Q: The target is the ribonuclease P protein component from an unclassified Armatimonadota bacterium, possibly one domain of it.
Target sequence: MLPSASRLKHKSGFAAVYAKGRSCATDLVVVYASRNRTSITRIGFSVSRKVGRAVERNRTKRVLREAMRRMLAELAGGYDLVVIARPPAANASFSDIRASLRTLLRRSGVLKGGRDS
Starting binder: HREDEEMIEKLKRLTREVVEKFEDREELSREEYDDIHLTFLDIRVLFTREREKLLREEGAEELLEELEKAHRVLEQAFYLLLQKFPQYGGDDEQ

Co-folded model of the target and the binder:
Amino acid sequence: MLPSASRLKHKSGFAAVYAKGRSCATDLVVVYASRNRTSITRIGFSVSRKVGRAVERNRTKRVLREAMRRMLAELAGGYDLVVIARPPAANASFSDIRASLRTLLRRSGVLKGGRDS
Amino acid sequence: HREDEEMIEKLKRLTREVVEKFEDREELSREEYDDIHLTFLDIRVLFTREREKLLREEGAEELLEELEKAHRVLEQAFYLLLQKFPQYGGDDEQ
Repeated sequence: MLPSASRLKHKSGFAAVYAKGRSCATDLVVVYASRNRTSITRIGFSVSRKVGRAVERNRTKRVLREAMRRMLAELAGGYDLVVIARPPAANASFSDIRASLRTLLRRSGVLKGGRDS
Repeated sequence: HREDEEMIEKLKRLTREVVEKFEDREELSREEYDDIHLTFLDIRVLFTREREKLLREEGAEELLEELEKAHRVLEQAFYLLLQKFPQYGGDDEQ
């Protein structure tokens, strides 16, 4: 489970990331990243309604949350992130989702050690 | 560079087309909003792929700058969609 301090919890936090952040995407997911003014990285999750009904969307959101939880120690501090599932994520393996997220986090410069191309 | 210039122009056109779907609308159905939202996600994939391509090319700095300006326009448009139709807003954690 993602720690409470690492969760982006409010609509205003999501709105700020969308207004100021940069996005990148794979076929499965989109990541927004915006610098914040703290040392803590916070992560919010959203699922495209085209993924399916509420049960399927909630399941997909839990998969995203678990994938990011497992990478939390690898993230640099000081970012607000929003992770969005695109419709293909509903049927993707956990491994493929995790690989997509790692790729996007690297490209966004959010992984410790900076960006690899 | 010619293919990259054409792709950047295509991305600008796709951005204008998605904006046209909602900018003069007073209302959207849930389905219309979801379709427009997904279109933004689709365009982001194309921006990301082109950025990766240009980052691997020598001498592409001017094209990268142009692409980033176009991408900011897309994201400003997305923010306007969210502001104009806040009743549909993205899913927050519940």
Everything said here about structure and effect comes from a structure prediction model, not from measurement, and real binding may differ. The first variant carries p.Phe78Lys/p.Asp92Thr. What do the old residues touch, and how does it fare?

A: Binder Phe78, on helix 3, packs against target Tyr18 and Tyr32. Binder Asp92, on helix 4, only grazes target Phe45 and Lys61. The variant ranks far worse than the starting design, which stays the incumbent. The model finds no reliable placement for either new side chain. A likely factor is that lysine puts a charge where an aromatic ring had faced two tyrosines.

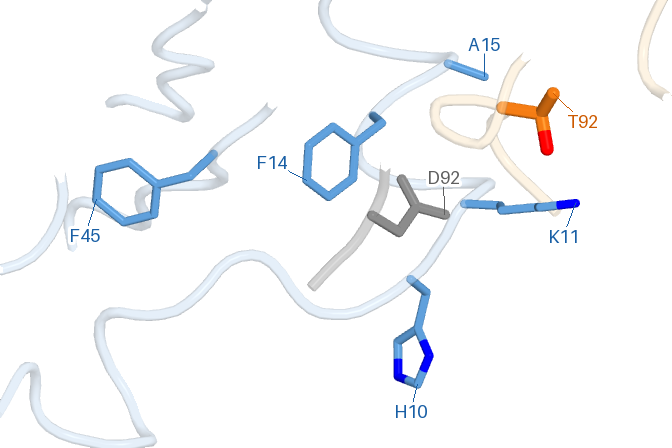
Close-up of p.Asp92Thr laid onto the earlier design's pose, with the old side chain gray, the new one orange and target residues His10, Lys11, Phe14, Ala15 and Phe45 blue. In every panel, a dashed line is a polar contact in that particular model; a bond that most other predictions lack is treated as absent in the text.

Q: Next is p.Glu31Val/p.Arg72His/p.Glu93Lys, on the same incumbent. What is at stake at those positions?

A: Glu31, on helix 2, lightly touches target Lys50. Arg72, on helix 3, sits near target Arg22, a like charge. Glu93, in the tail loop, grazes target Phe45 and Lys61. The variant is predicted to be strongly harmful, and none of the three new residues gets a dependable position. Swapping Glu93 for lysine probably sets positive against positive near target Lys61, though the other two mutations may matter as much.

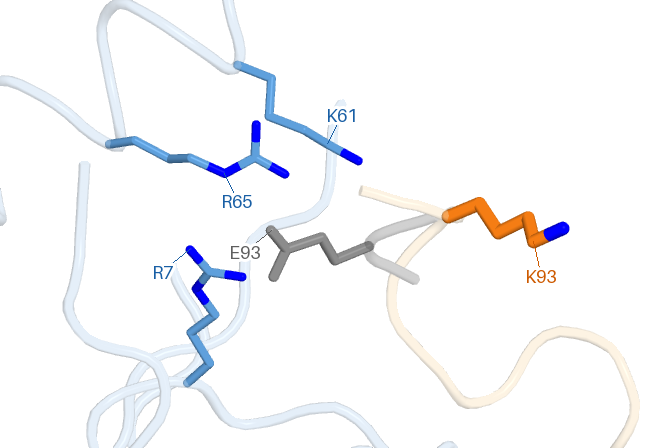
Close-up of p.Glu93Lys, with target residues Arg7, Lys61 and Arg65.

Q: The third variant is p.Asp34Tyr/p.Arg49Glu/p.Leu82Gln. What do those residues do in the incumbent?

A: Asp34 and Arg49 are both on helix 2: Asp34 packs on target Arg49 and forms a salt bridge with it, while binder Arg49 forms one with target Asp27. Leu82, on helix 3, packs on target Tyr18. This variant badly underperforms the incumbent in silico, with no trustworthy contacts for the replacements. The chemistry offers a plausible reason: p.Arg49Glu turns an attraction to Asp27 into a repulsion.

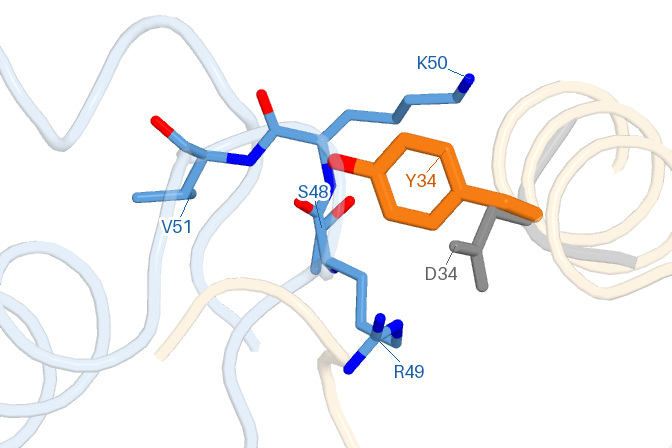
Close-up of p.Asp34Tyr laid onto the earlier design's pose, with target residues Ser48, Arg49, Lys50 and Val51.

Q: Now p.Arg30Leu/p.Glu31Leu/p.Val45Glu, all on helix 2. What were the originals touching?

A: Arg30 packs on target Arg49 despite the like charges, Glu31 brushes target Lys50, and Val45 packs on target Arg86. Together the mutations are expected to reduce affinity greatly, and the model cannot place the new side chains with any certainty. The contacts don't explain this one. On paper, losing a like charge at 30 and gaining an acid near Arg86 could even look attractive.

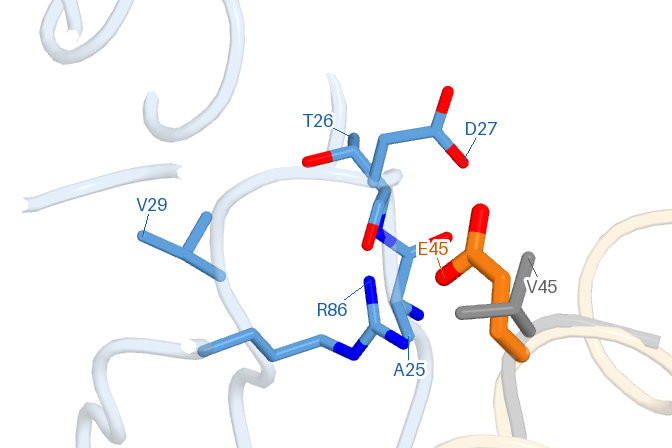
Close-up of p.Val45Glu laid onto the earlier design's pose, with target residues Ala25, Thr26, Asp27, Val29 and Arg86.

Q: Position 45 comes up again in p.Val45Asp/p.Glu52Trp. What does the second residue contribute?

A: Glu52, also on helix 2, packs on target Arg107 and forms a salt bridge with it; Val45 still packs on target Arg86. The variant ranks far worse, and neither Asp45 nor Trp52 settles anywhere convincing. Tryptophan has no charge to offer Arg107, so the lost salt bridge is a reasonable suspect, but the pair was not separated.

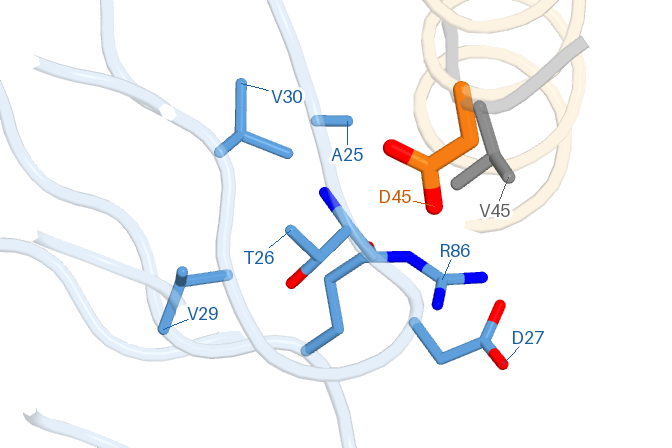
Close-up of p.Val45Asp laid onto the earlier design's pose, with target residues Ala25, Thr26, Asp27, Val29, Val30 and Arg86.

Q: What about p.Asp34Tyr/p.Asp92Arg?

A: Asp34 holds target Arg49 through packing and a salt bridge; Asp92 merely skims target Phe45 and Lys61. The model predicts a heavily harmful effect and offers no firm pose for Tyr34 or Arg92. Both mutations remove an acid facing a basic residue, and arginine at 92 adds a positive charge near Lys61, so charge mismatch is a fair inference.

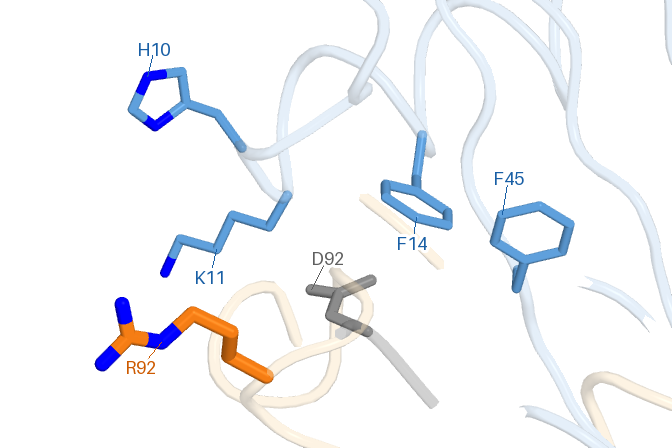
Close-up of p.Asp92Arg, with target residues His10, Lys11, Phe14 and Phe45.

Q: The next variant changes only the neighbors at the tail: p.Asp92Glu/p.Glu93Phe. Both originals just graze target Phe45 and Lys61. What happens?

A: It ranks far worse, even though its new contacts are visible. Glu92 packs on target Phe14, and Phe93 packs on target His10 and Lys11. Elsewhere, binder Arg49 loses its salt bridge with target Asp27. That loss may contribute, but the contacts don't fully account for so large a drop. Extra packing in one place clearly doesn't guarantee a better prediction overall.

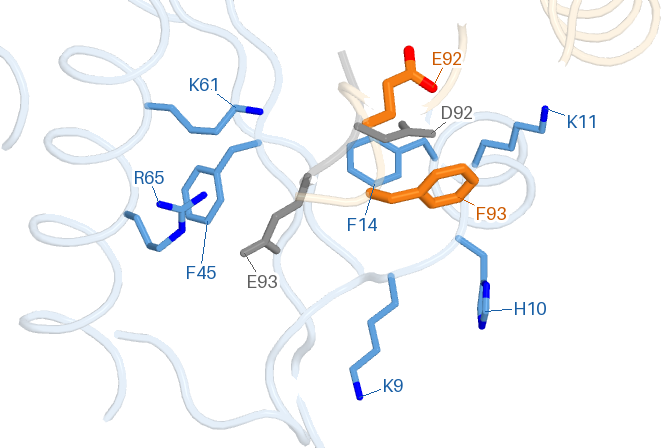
Close-up of p.Asp92Glu/p.Glu93Phe, with target residues Lys9, His10, Lys11, Phe14, Phe45, Lys61 and Arg65.

Q: Then comes p.Arg49Gln/p.Glu52Asp/p.Phe78His. Which contacts are being tested?

A: Three: the salt bridge from binder Arg49 to target Asp27, Glu52's packing and salt bridge with target Arg107, and Phe78's packing on target Tyr18 and Tyr32. The variant is expected to reduce affinity severely. Gln49 makes no lasting contact, Asp52 keeps the salt bridge but not the packing, and His78 only skims Tyr32. The likely reason is that the smaller, more polar histidine covers the tyrosines less well than phenylalanine, alongside the missing charge at 49.

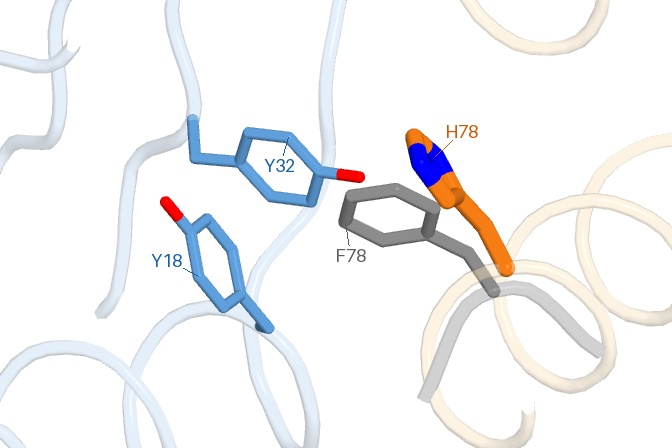
Close-up of p.Phe78His, with target residues Tyr18 and Tyr32.

Q: How does p.Leu41Val/p.Glu93Gln do?

A: Leu41, on helix 2, packs on target Ile84 and Arg86, while Glu93 has its light touch on Phe45 and Lys61. The variant falls far behind the incumbent in silico, and the new residues have no clear contacts. Valine is shorter than leucine and may not fill the space beside Ile84; glutamine also gives up a negative charge near Lys61. Either, both or neither could be decisive.

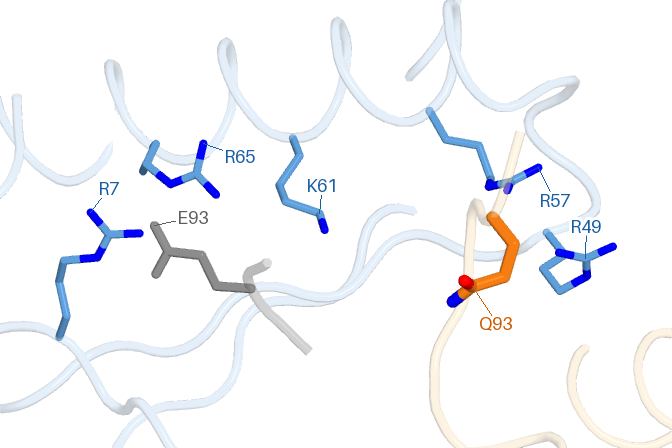
Close-up of p.Glu93Gln laid onto the earlier design's pose, with target residues Arg7, Arg49, Arg57, Lys61 and Arg65.

Q: And p.Glu31Trp/p.Glu93Gly?

A: Both originals are glancing contacts, Glu31 with target Lys50 and Glu93 with target Phe45 and Lys61. Even so, the variant is predicted to be very harmful, and neither replacement has a pose worth trusting. Each mutation removes a negative charge near a lysine, which is one possible cause. The weak starting contacts alone wouldn't suggest a loss this large.

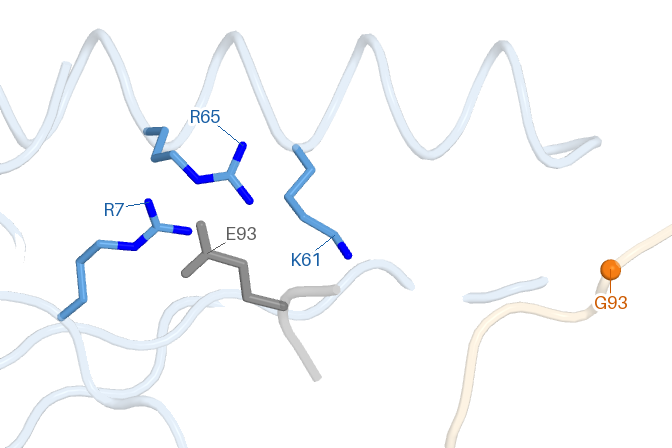
Close-up of p.Glu93Gly laid onto the earlier design's pose, with target residues Arg7, Lys61 and Arg65.

Q: The next one is p.Leu82Phe/p.Asp91Ile/p.Asp92Trp. What do those positions touch?

A: Leu82 packs on target Tyr18, Asp91 on helix 4 lightly meets target Ser46, and Asp92 grazes Phe45 and Lys61. The variant ranks far worse, with its contacts left unresolved. Helix 4 trades two acids for two bulky, uncharged side chains next to a basic surface, a plausible liability, though p.Leu82Phe could also be responsible.

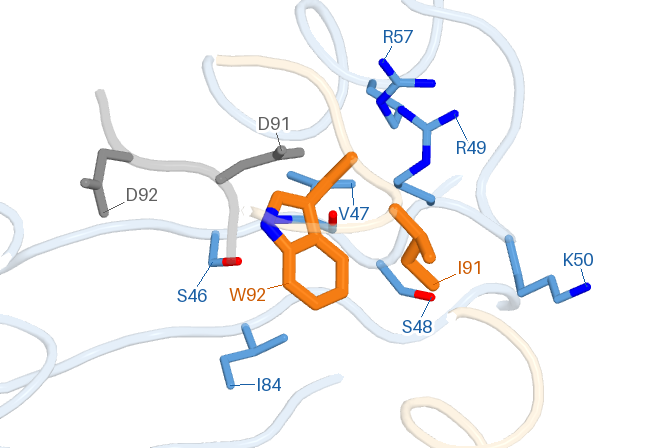
Close-up of p.Asp91Ile/p.Asp92Trp laid onto the earlier design's pose, with target residues Ser46, Val47, Ser48, Arg49, Lys50, Arg57 and Ile84.

Q: Now p.Phe78Lys/p.Leu82Asn/p.Asp92Asn. Two of these face the target's tyrosines, don't they?

A: Yes: Phe78 packs on target Tyr18 and Tyr32, and Leu82 on Tyr18, while Asp92 has only its slight contact with Phe45 and Lys61. The combination is expected to reduce affinity drastically, and no new side chain is placed with confidence. Replacing two nonpolar residues with a charged and a polar one probably weakens the packing on those rings.

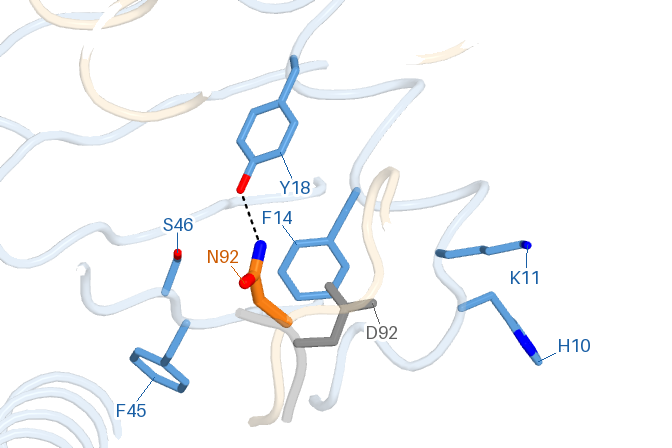
Close-up of p.Asp92Asn, with target residues His10, Lys11, Phe14, Tyr18, Phe45 and Ser46.

Q: Next is p.Glu52Asp/p.Asp92Tyr. What is the comparison here?

A: Glu52 packs on target Arg107 and pairs with it in a salt bridge; Asp92 grazes Phe45 and Lys61. This variant outperforms the incumbent in silico and takes its place, so both mutations carry forward. Asp52 retains the salt bridge without the packing, and Tyr92 now packs on target Arg49. An aromatic ring can pack well against arginine's long side chain, which may be the gain, but the two mutations were not tested apart.

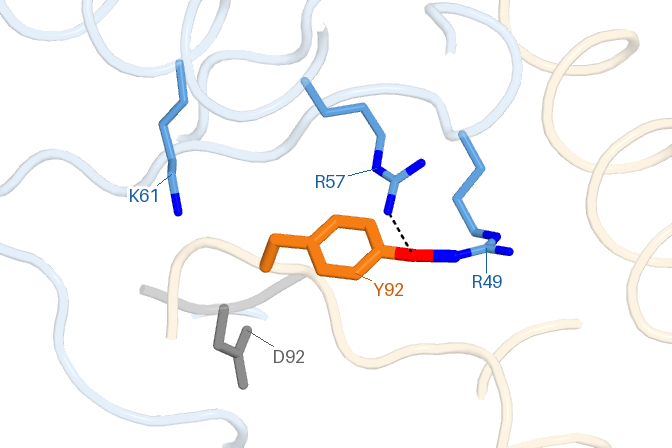
Close-up of p.Asp92Tyr, with the old binder laid onto the new pose and target residues Arg49, Arg57 and Lys61.

Q: On that new incumbent, with Asp52 and Tyr92, consider p.Leu38Phe/p.Phe78Val. What changes?

A: Leu38, on helix 2, packs on target Lys50 and Pro87; Phe78 still packs on Tyr18 and Tyr32. The variant ranks far worse, and the model commits to no position for Phe38 or Val78. Both replacements stay nonpolar, so size and shape are the likelier issue: valine has much less surface to lay against two tyrosines.

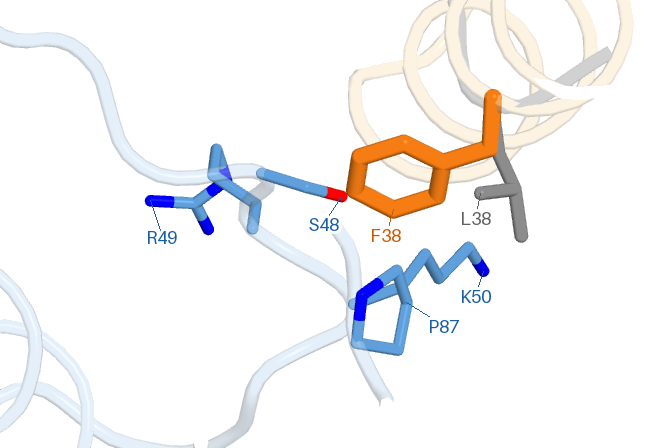
Close-up of p.Leu38Phe laid onto the earlier design's pose, with target residues Ser48, Arg49, Lys50 and Pro87.

Q: What does p.Asp34Thr/p.Glu93Asp do?

A: Asp34 has its packing and salt bridge with target Arg49, and Glu93 lightly touches target Phe45, Ser46 and Lys61. The pair is predicted to be badly harmful, with no clear new contacts. Threonine cannot replace the salt bridge to Arg49, which is the simplest explanation, since Asp93 keeps its negative charge.

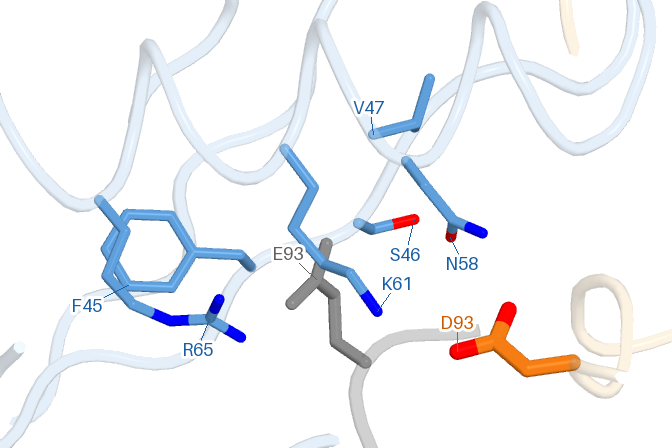
Close-up of p.Glu93Asp laid onto the earlier design's pose, with target residues Phe45, Ser46, Val47, Asn58, Lys61 and Arg65.

Q: And p.Asp42Glu/p.Asp91Arg/p.Gln94Arg?

A: Asp42, on helix 2, forms a salt bridge with target Arg86. Asp91 and Gln94, near the binder's end, have no lasting target contact in this incumbent. The variant greatly underperforms it, and the model gives no firm pose for the new residues. Glutamate preserves the charge at 42, so the two added arginines, close to a surface rich in lysine and arginine, look the more likely problem.

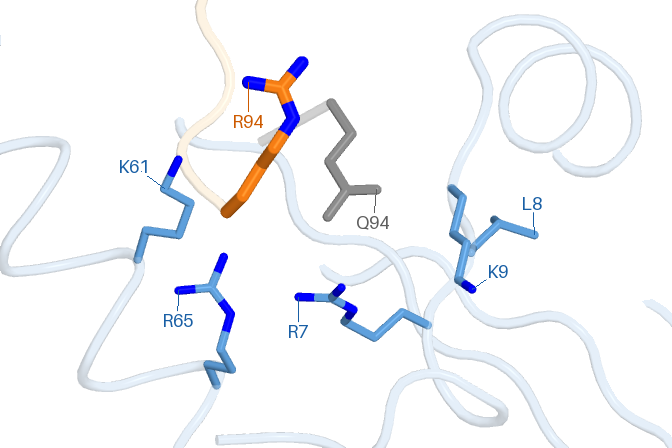
Close-up of p.Gln94Arg laid onto the earlier design's pose, with target residues Arg7, Leu8, Lys9, Lys61 and Arg65.

Q: Next, p.Tyr79Lys/p.Glu93Ala. What does Tyr79 do?

A: Tyr79, on helix 3, packs on target Ala15, Tyr18 and Ala19; Glu93 has the same faint contacts as before. The variant is expected to reduce affinity by a wide margin, and neither new residue is reliably placed. A charged lysine is a poor substitute for an aromatic ring against two alanines and a tyrosine, so lost packing is a sensible inference.

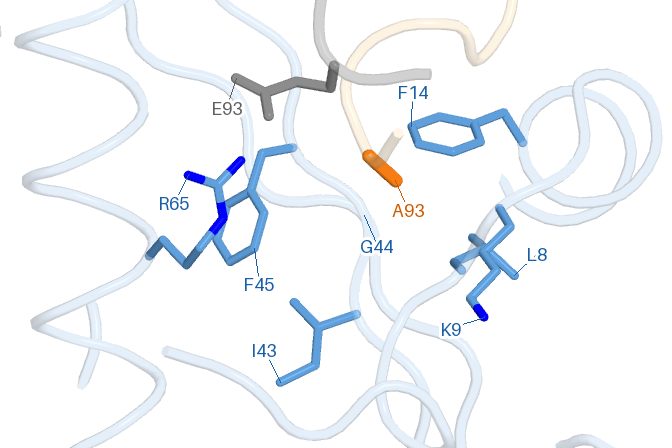
Close-up of p.Glu93Ala, with target residues Leu8, Lys9, Phe14, Ile43, Gly44, Phe45 and Arg65.

Q: Two mutations already seen now come together: p.Leu38Phe/p.Glu93Asp. What is the result?

A: Leu38 packs on target Lys50 and Pro87, and Glu93 skims Phe45, Ser46 and Lys61. The variant ranks far worse than the incumbent, again without a dependable pose for either replacement. Phenylalanine's bulk may fit poorly beside Pro87, but the contacts cannot confirm that.

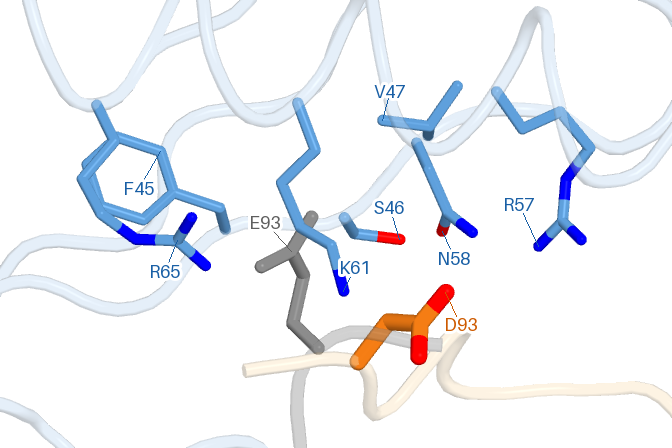
Close-up of p.Glu93Asp, with target residues Phe45, Ser46, Val47, Arg57, Asn58, Lys61 and Arg65.

Q: The next variant is p.Arg44Ala/p.Asp52Glu/p.Glu93Met. What do the incumbent's residues touch?

A: Arg44, on helix 2, packs on and hydrogen-bonds to target Tyr32. Asp52 has its salt bridge with Arg107, and Glu93 its light touches. The variant ranks far better and becomes the incumbent. Ala44 barely reaches target Ala25, Glu52 regains packing on Arg107 while keeping the salt bridge, and Met93 packs on target Lys11 and Phe14. Binder Val45 now packs on Ala25, and Arg72 on target Arg22, while Glu68's salt bridge with Arg22 and Glu75's hydrogen bond to Tyr32 disappear. Methionine's flexible, nonpolar side chain suits Phe14, a likely part of the gain, but no single mutation can claim it.

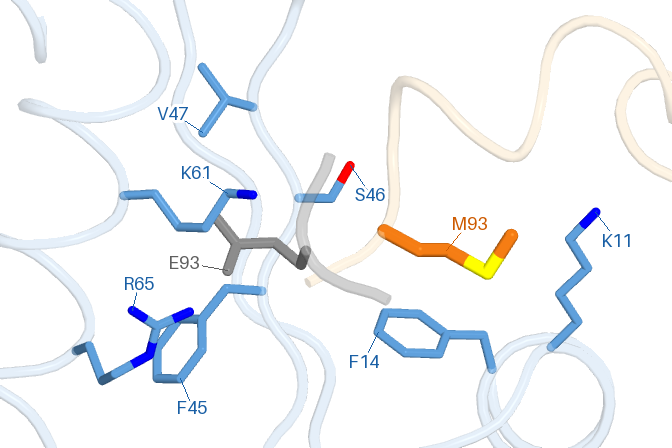
Close-up of p.Glu93Met, with target residues Lys11, Phe14, Phe45, Ser46, Val47, Lys61 and Arg65.

Q: Which design finishes on top, and how does it differ from the start?

A: That last variant is the overall best, predicted to be far better than the start. Position 52 is back to glutamate, so the net changes are p.Arg44Ala/p.Asp92Tyr/p.Glu93Met.
Final design: HREDEEMIEKLKRLTREVVEKFEDREELSREEYDDIHLTFLDIAVLFTREREKLLREEGAEELLEELEKAHRVLEQAFYLLLQKFPQYGGDYMQ

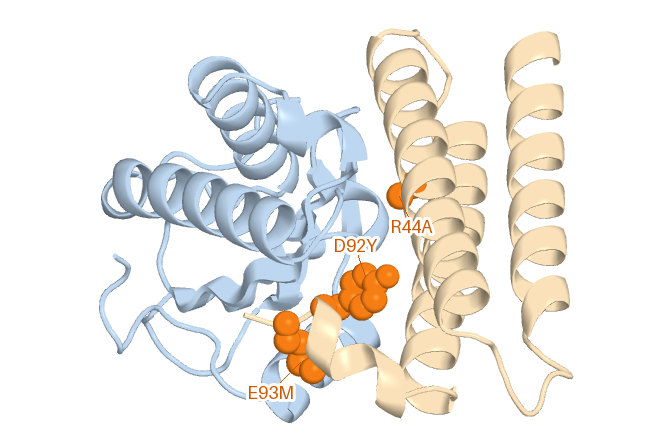
The whole final complex, with the target pale blue, the binder pale orange and the side chains that differ from the start shown as orange spheres.

Q: What, then, does this target want from a binder?

A: The predictions favor acids facing its basic residues: Asp34 and Asp91 toward target Arg49, Asp35 toward Lys50, Asp42 toward Arg86, and Glu52 toward Arg107. Binder Arg49 is the useful exception, because it meets the acidic Asp27. Variants that removed the charge at 34 or 49 all ranked far worse, though always alongside other mutations.

They also favor nonpolar and aromatic packing. Phe78, Tyr79 and Leu82 cover Tyr18 and its surroundings, Leu38 sits by Lys50 and Pro87, Leu41 by Val30, Ile84 and Arg86, and Val45 by Ala25, Thr26 and Arg86. Every substitution tried at these six positions came in a losing combination, including conservative ones, so keeping the originals is the cautious choice.

The tail has the most room for improvement. Tyr92 packs on Val47, Ser48 and Arg49 in the final model, and Met93 on Lys11 and Phe14. Bulk alone is not the rule: Trp92 and Phe93 appeared in variants that ranked far worse, in different company. Added positive charge at 91 to 94 is best avoided, as every variant that had it lost badly. At 44, the hydrogen bond to Tyr32 seems expendable, since alanine is part of the best design.